Student: The target is gamma carboxymuconolactone decarboxylase from Bradyrhizobium retamae: MADSDLFERGLKKRRQVLGEKYVDANLAGSDDFMMTFQRAVTELAWGYAWSRPGLDQKTRSLLTLGILGGLGRFQELGIYINAALASGATVDEIKEALVQITVYCGTPAGRQAFLAAHDALKSHTD

The starting nanobody is: DVQLVESGGGLVQAGGSLRVSCAASGRTKNILTSGWFRQAPGKEREFVAAIKWLDDSTYYADSVKGRFTISRDSAKNTVYLQMNSLKPEDTAVYYCAAIIYNFGVKLSNAEDWLYWGQGTQVTVSS

Structure prediction before any mutation:
Amino acid sequence: MADSDLFERGLKKRRQVLGEKYVDANLAGSDDFMMTFQRAVTELAWGYAWSRPGLDQKTRSLLTLGILGGLGRFQELGIYINAALASGATVDEIKEALVQITVYCGTPAGRQAFLAAHDALKSHTD
Amino acid sequence: DVQLVESGGGLVQAGGSLRVSCAASGRTKNILTSGWFRQAPGKEREFVAAIKWLDDSTYYADSVKGRFTISRDSAKNTVYLQMNSLKPEDTAVYYCAAIIYNFGVKLSNAEDWLYWGQGTQVTVSS
């Protein structure tokens, strides 16, 4: 299947924001059934939304943390802590996004968001 | 951008001690982890020690555990490597390095470190 221009742009952005190893492992581990999802997310999230110039990448990453925290998607929030760091966010700026979650989504959601972020901020593979 | 400047290298007798310093300037609020690598002539750059800025947790290569201590002064944005019980095999150029994100990071892998200083020579005579 030929790659679209939107897919190619999306894959480049996705790798830049989420990390090449992580993205390539997800793609390599996907069968034909799952590739329908992978192409959609690569094109729509990364080729379209994350590639838009109207918000800088740091601001978009912090907004994404707020959305994930509000939906209770704490595993994904942990992944997107690293995306925020890769986009230039500081730990202090990330904490501000977590404060916003805590106030507008409730302290239980805030607690889980802080714990997921804390784990992500401390992690490494060796 | 982050700039790193090492100081404190020199000549020391085996069994002696030396402290090297790394001053960070620029966008220091983005730093998550500071560390030291060293490179002896004709050898690959090898990991020595790291300190996480979030909680001051420390990590050491096996060859230096118990002899070297990494620490930092957050007010001065300076990281220190106290080297005790020095051996001739510790002779190397010591490089300060910094990480601004954790995604897929392996501390022992020099390629995962984004910012580097110019190095300071440590020579241990027998």
């Amino acid at each position: 299947m030929a790659d679209s221009d939107l897919f190619e742009r999306g894959l480049k952005k996705r790798r830049q924001v989420l990390g090449e190893k992580y993205v390539d492992a997800n793609l390599a581990g996907s069968d034909d059934f799952m590739m329908t999802f992978q192409r959609a997310v690569t094109e729509l999230a990364w080729g379209y939304a994350w590639s838009r110039p109207g918000l800088d990448q740091k601001t978009r990453s912090l907004l994404t943390l707020g959305i994930l925290g509000g939906l209770g998607r704490f595993q994904e929030l942990g992944i997107y802590i690293n995306a925020a760091l890769a986009s230039g966010a500081t730990v202090d700026e990330i904490k501000e996004a977590l404060v916003q979650i805590t106030v507008y989504c409730g302290t239980p959601a805030g607690r889980q968001a802080f714990l997921a972020a804390h784990d992500a901020l401390k992690s490494h593979t060796d | 951008d982050v700039q790193l400047v090492e100081s404190g290298g020199g000549l020391v007798q085996a069994g002696g001690s030396l402290r090297v310093s790394c001053a960070a300037s620029g966008r220091t609020k983005n730093i998550l982890t500071s560390g030291w690598f060293r490179q002896a002539p004709g050898k690959e750059r090898e990991f020595v020690a790291a300190i996480k800025w979030l909680d001051d947790s420390t990590y050491y290569a096996d060859s230096v555990k118990g002899r070297f201590t990494i620490s930092r002064d957050s007010a001065k944005n300076t990281v220190y490597l106290q080297m005790n019980s020095l051996k001739p095999e510790d002779t190397a150029v010591y490089y300060c390095a910094a990480i601004i994100y954790n995604f897929g990071v392996k501390l022992s892998n020099a390629e995962d470190w984004l910012y580097w200083g110019q190095g300071t020579q440590v020579t241990v005579s027998s």

Tutor: All structures and binding effects here are computed estimates, untested by experiment.

Student: Numbering each chain sequentially, are the binder replacements p.Leu54Val and p.Tyr59Ser harmful or helpful to the complex?

Tutor: Very harmful, the predictions say. In the starting design, these CDR2 residues rest against the target, Leu54 on Lys122 and Tyr59 on His124. The variant has no reliable pose, so its contacts are unknown. Both side chains shrink, which may leave too little surface to cover those residues. The starting design remains the current lead.

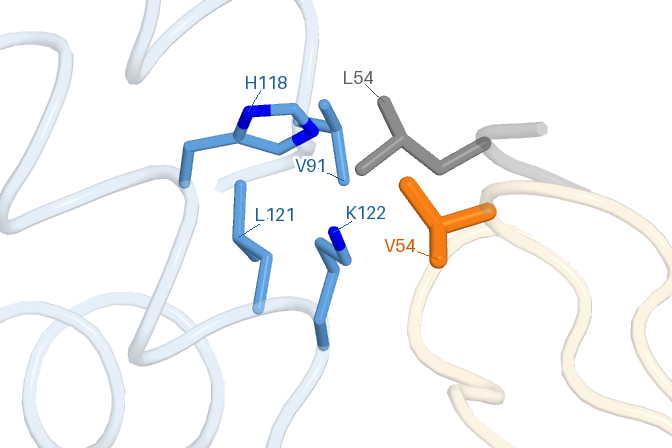
The p.Leu54Val site near target His118, Leu121 and Lys122, with the old side chain gray, the new one orange and the target blue. These views use one predicted model apiece and draw its polar contacts as dashes; the discussion ignores those that don't recur across predictions.

Student: After p.Ile100Leu and p.Asn102Leu in CDR3, does binding go down?

Tutor: Yes, predicted binding goes down, and the pair is dropped. Binder Ile100 only grazes target Leu85, but Asn102 hydrogen-bonds to the target backbone at Ala120 and Leu121. A leucine side chain cannot make those bonds. That is a plausible cause, though the variant's placement is too uncertain to confirm it.

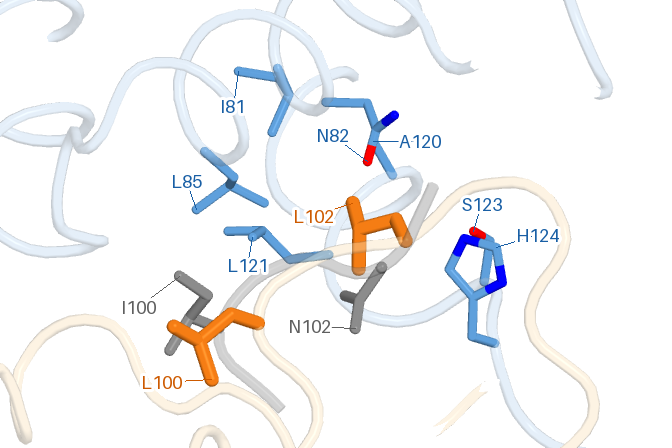
The p.Ile100Leu and p.Asn102Leu sites with target Leu85, Ala120 and Leu121.

Student: Will the target be bound less tightly after p.Lys52Arg and p.Leu54Gly?

Tutor: Yes, much less tightly in the model, so the current lead stays. Binder Lys52 hydrogen-bonds to the target's Lys122 and Ser123 backbone, and both bonds to and leans on His124. Arginine keeps the charge but has a bulkier tip, while glycine removes the side chain that covers target Lys122. Either could matter, and no dependable pose emerges.

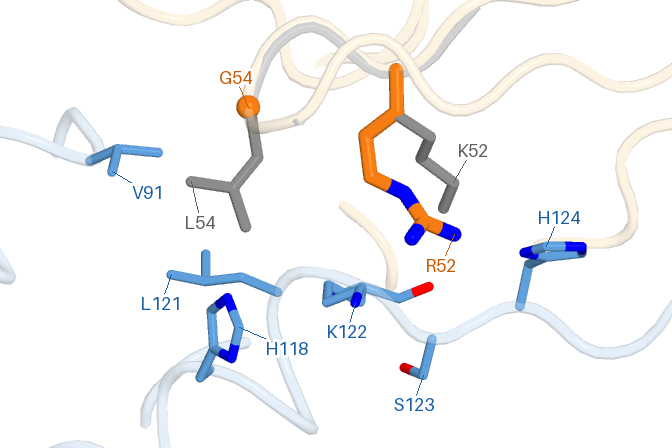
The p.Lys52Arg and p.Leu54Gly variant laid onto the earlier pose, beside target Lys122, Ser123 and His124.

Student: Would p.Asn102Leu with p.Phe103Asn be worth keeping for binding?

Tutor: No, computed binding declines sharply, with no trustworthy arrangement of the complex. Binder Phe103 lies against target Leu18, Tyr22, Ile79 and Asn82, a largely hydrophobic patch that a small polar asparagine probably suits poorly. The result is worse than for the earlier variant carrying Leu102, which hints that the ring matters, although the accompanying replacements differ.

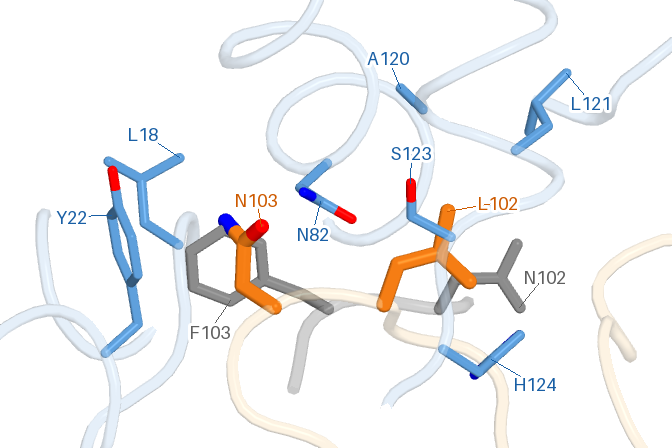
The p.Asn102Leu and p.Phe103Asn sites with target Leu18, Tyr22, Asn82, Ala120 and Leu121.

Student: If a variant with p.Arg27Trp and p.Leu107Phe were built, would it beat the current lead?

Tutor: Probably not; it is predicted to fall far short. Binder Arg27 in CDR1 just brushes target Gly88. Leu107 in CDR3 sits on target His124, with its backbone bonded to Asp126. Larger, rigid rings might crowd either spot, but the model cannot place this variant with confidence, so that is conjecture.

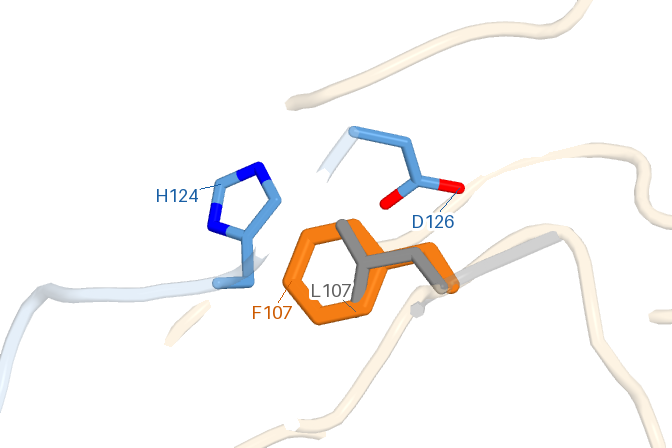
The p.Leu107Phe replacement laid onto the earlier pose, next to target His124 and Asp126.

Student: Would p.Asn30His with p.Lys52Phe be preferred for engaging the target?

Tutor: Yes, it is predicted to bind far better and becomes the current lead. In CDR1, Asn30's hydrogen bond to the target Gly88 backbone gives way to His30 lying against Gly88 and Thr90. Phe52 gives up the lysine's hydrogen bonds and packs on target Lys122 and His124. Binder Leu54 now also reaches target His118 and Leu121, though in CDR3 Asn102 loses its bond to Leu121 and Phe103 leaves Tyr22. A ring at 52 may suit this surface by covering it without putting a positive charge beside Lys122, but His30 could share the credit.

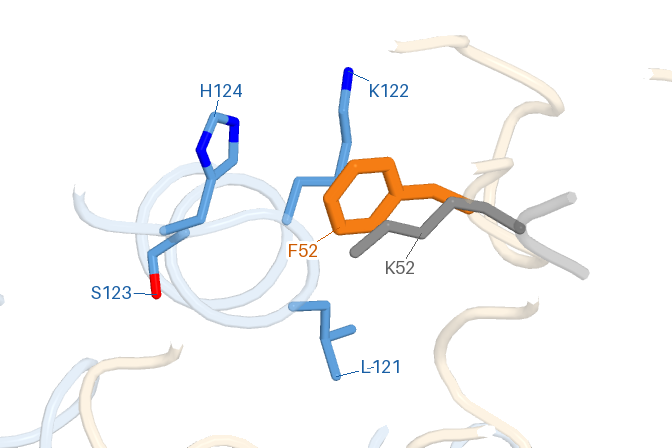
The p.Lys52Phe replacement with target Lys122, Ser123 and His124.

Student: Are p.Phe103Leu and p.Ser108Tyr harmful or helpful?

Tutor: Strongly harmful by prediction, and neither is kept. In the current lead, Phe103 touches target Leu18, Gly19 and Ala86; Leu103 instead meets Leu18, Tyr22 and Asn82. Binder Ser108 bonds to target Asp126 through both backbone and side chain, whereas Tyr108 finds no lasting contact. Backbone bonds from binder Val105 to Thr125 and Leu107 to Asp126 also disappear, suggesting a loosened hold on the target's tail.

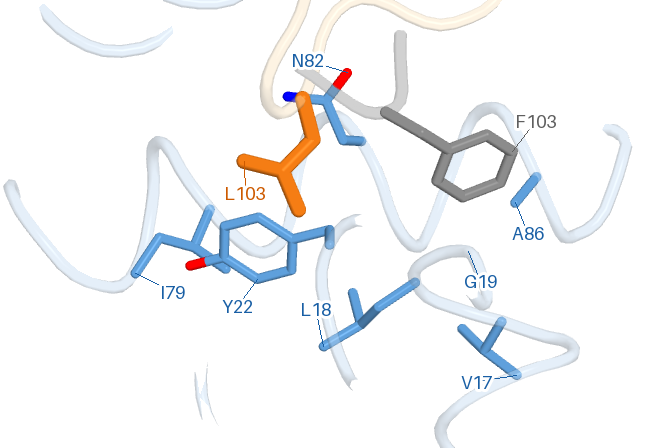
The p.Phe103Leu replacement with target Leu18, Gly19, Tyr22, Asn82 and Ala86.

Student: With p.Tyr101Asn and p.Gly104Met, does binding drop?

Tutor: No, modelled binding rises, and this variant is the new current lead. Binder Tyr101 covers target Leu85 and Ala86; Asn101 keeps Leu85 and hydrogen-bonds to the Asn82 backbone. Gly104 scarcely meets the target, while Met104 settles against its Tyr22. Binder Phe103 regains Tyr22 too, and Asn102 trades bonds with target Asn82 and Ser123 for one with Leu121. Covering the tyrosine with a hydrophobic side chain plausibly helps, though the two replacements are not separated.

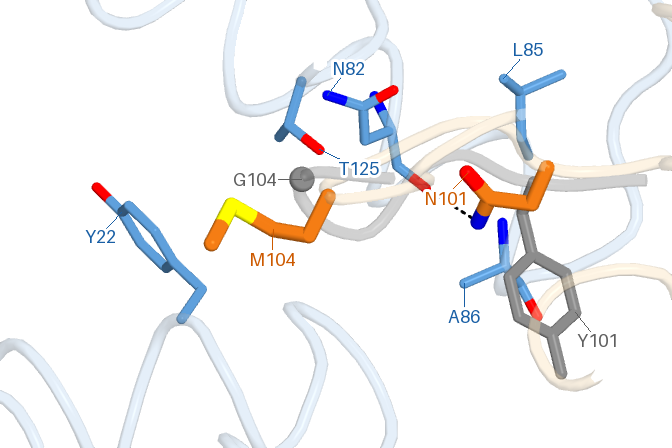
The p.Tyr101Asn and p.Gly104Met sites with target Tyr22, Asn82, Leu85 and Ala86.

Student: Is the target held less tightly after p.Met104Leu and p.Leu114Gln?

Tutor: No, it is expected to be held more tightly, so both go into the current lead. Binder Leu104 keeps methionine's contact with target Tyr22 and adds packing and a backbone hydrogen bond with Lys21. Asn102 gains a bond to the target Ala120 backbone, although Asn101 loses its hold on Asn82 and Leu85. Binder position 114 has no persistent target contact either way. A better fit at 104 is the likelier explanation, but an indirect effect of Gln114 remains possible.

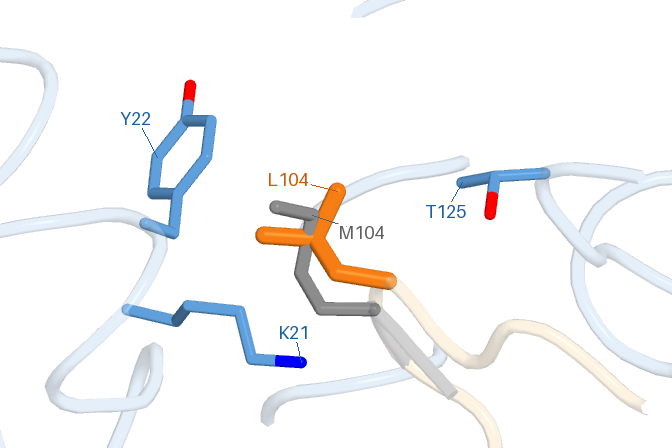
The p.Met104Leu replacement with target Lys21 and Tyr22.

Student: If p.Phe52Thr and p.Ser57Gly were adopted, would they be worth keeping?

Tutor: No, predicted binding falls steeply. Binder Phe52 spans target Lys122 and His124, and Ser57 hydrogen-bonds to Lys122. Neither Thr52 nor Gly57 stays in touch with the target, and binder Tyr59 comes away from Asp126. Threonine seems too short to stand in for the ring, and glycine has no hydroxyl to offer.

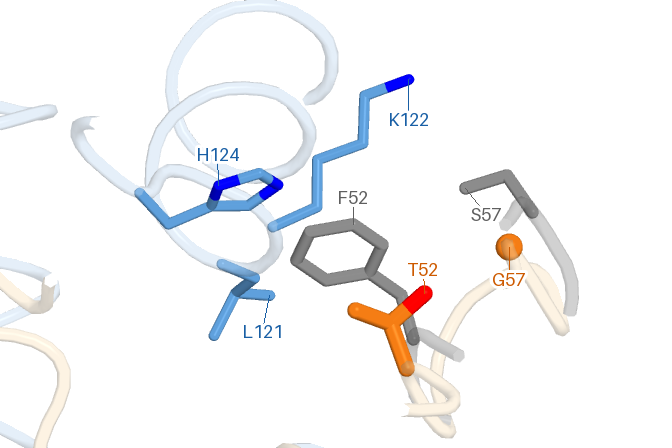
The p.Phe52Thr and p.Ser57Gly sites with target Leu121, Lys122 and His124.

Student: Would a variant carrying p.His30Tyr and p.Phe103Ile outdo the current lead?

Tutor: Probably not; the model puts it far behind. Binder Tyr30 rests on target Thr90 just as His30 does. Ile103, however, abandons target Leu18 and Tyr22 for a site lined by Ile81, Asn82, Leu85, Ala120 and Leu121. Binder Asn102 loses its bonds to the Ala120 and Ser123 backbone, and Leu104 stops packing against Lys21. The isoleucine's new contacts may come at the price of displacing its neighbors.

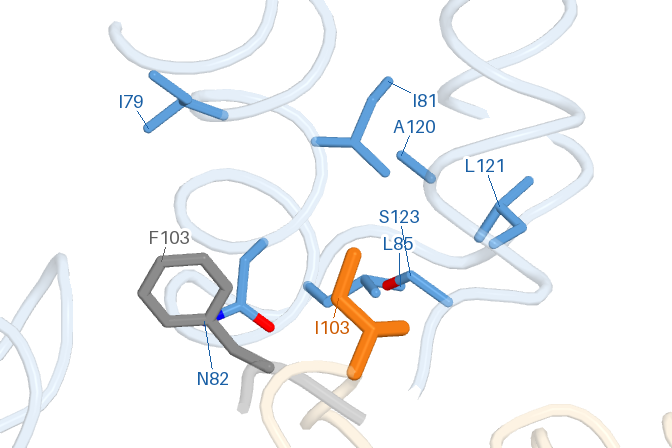
The p.Phe103Ile replacement with target Ile81, Asn82, Leu85, Ala120 and Leu121.

Student: Would you prefer p.Leu54Asp with p.Leu107Ile over the current lead?

Tutor: No, the current lead is predicted to bind far better, and the variant has no credible pose. Binder Leu54 covers target His118, Leu121 and Lys122. Aspartate might seem a good partner for the lysine, but it gives up hydrophobic surface and would probably be costly to bury. Isoleucine branches closer to the backbone, which could disturb the fit that Leu107 has against target His124 and Asp126.

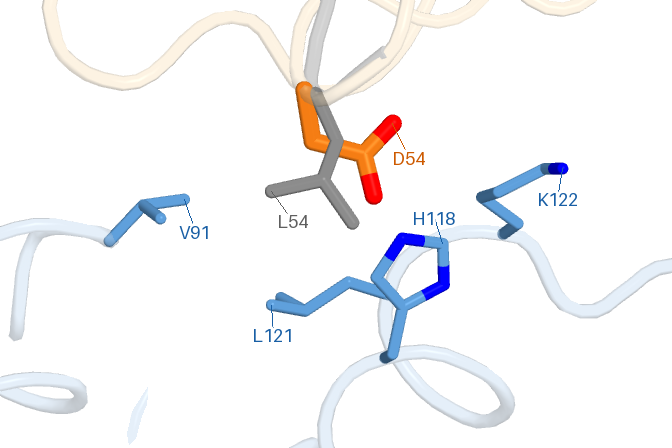
The p.Leu54Asp replacement laid onto the earlier pose, near target His118, Leu121 and Lys122.

Student: Do p.Phe52Leu and p.Ser108Val harm or help the complex?

Tutor: They harm it greatly in the predictions and are set aside. Binder Leu52 still touches target Lys122 and His124, but Val108 loses both kinds of bond that serine makes to Asp126. Elsewhere in the binder, Asp55's packing and Ser57's hydrogen bond with target Lys122 vanish, as does Tyr59's contact with Asp126. The missing hydroxyl and a poorer CDR2 fit without the ring could both contribute.

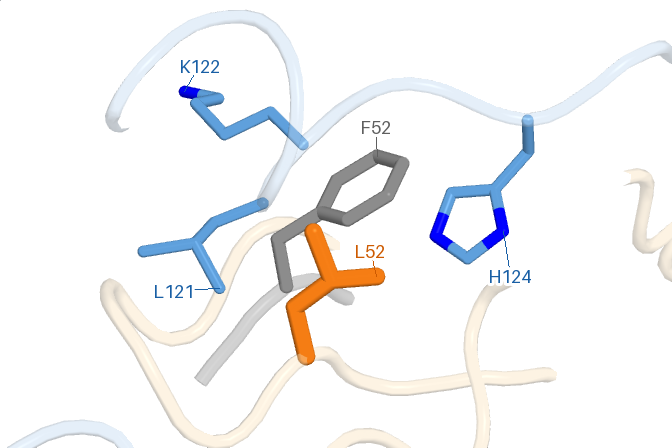
The p.Phe52Leu replacement with target Leu121, Lys122 and His124.

Student: And after p.Asn101Gly and p.Leu107Met, does binding weaken?

Tutor: Yes, computed binding weakens greatly, so the current lead stands. Binder position 101 makes only glancing contact before and after. Met107 keeps target His124 and the backbone bond to Asp126, but no longer packs against Asp126. Bonds from binder Asn102 to target Ser123 and Val105 to Thr125 go too. Both new residues are more flexible and may unsettle CDR3, though these modest contact changes do not fully explain so large a drop.

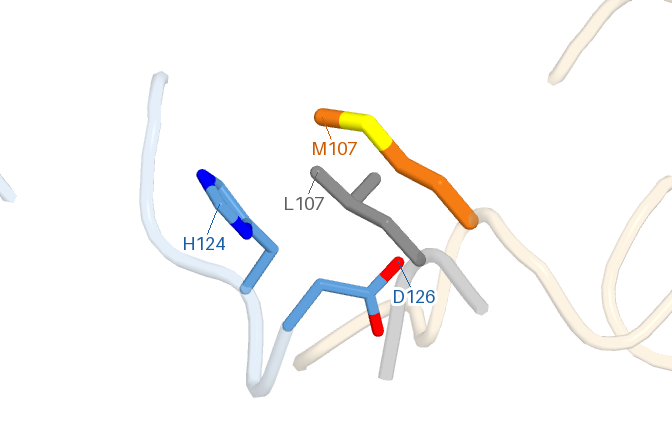
The p.Leu107Met replacement with target His124 and Asp126.

Student: Will the target be gripped less tightly after p.His30Leu and p.Lys106Arg?

Tutor: Yes, far less tightly by prediction, and both are dropped. Binder His30 lies against target Thr90, and Lys106 against Asp126. Leucine removes a polar ring, while arginine preserves the charge in a different shape. With no reliable pose for the variant, the contacts cannot say which matters.

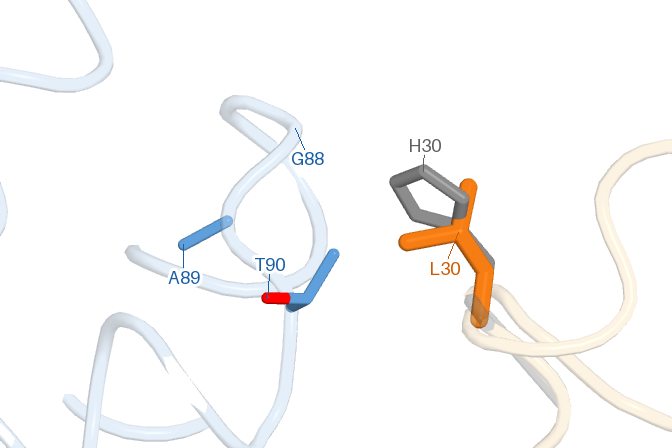
The p.His30Leu replacement laid onto the earlier pose, beside target Gly88, Ala89 and Thr90.

Student: Which design is best overall?

Tutor: The one carrying p.Asn30His, p.Lys52Phe, p.Tyr101Asn, p.Gly104Leu and p.Leu114Gln, which has a confidently modelled interface and is predicted to bind far better than the start: DVQLVESGGGLVQAGGSLRVSCAASGRTKHILTSGWFRQAPGKEREFVAAIFWLDDSTYYADSVKGRFTISRDSAKNTVYLQMNSLKPEDTAVYYCAAIINNFLVKLSNAEDWQYWGQGTQVTVSS

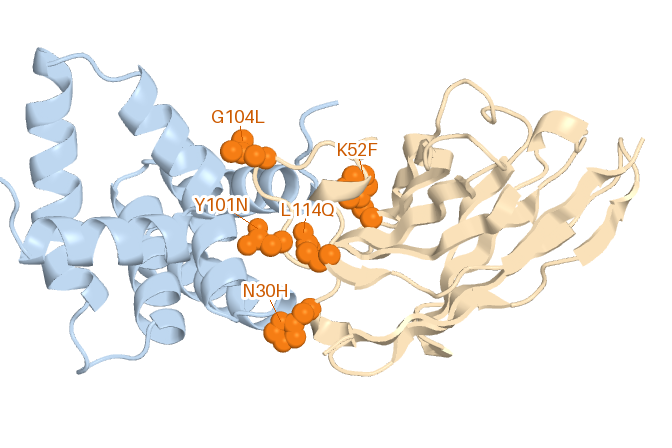
The whole final complex, with the target pale blue, the binder pale orange and side chains that differ from the start as orange spheres.

Student: What does this target want from a binder?

Tutor: Every variant changes two residues, so single-position preferences are inferences. On the target's His118 to His124 stretch, the predictions favor an aromatic Phe52 and a hydrophobic Leu54, with Asp55 and Ser57 as polar partners for target Lys122 and Tyr59 over His124 and Asp126.

In CDR3, they favor Asn102 for bonding to the target backbone, Phe103 against target Leu18, Tyr22 and Asn82, and Leu104 against Lys21 and Tyr22. Binder Val105 to Ser108 hold the target's tail, largely through backbone hydrogen bonds, with Leu107's shape and Ser108's small hydroxyl side chain preferred. In CDR1, His30 meets target Thr90 and Leu32 meets Leu85.

The predictions argue against shrinking or charging binder position 54, removing the ring at 52 or 103, and losing the polar side chain at 102 or 108. Even similar-looking substitutes for Leu107 appear only in variants that fare much worse.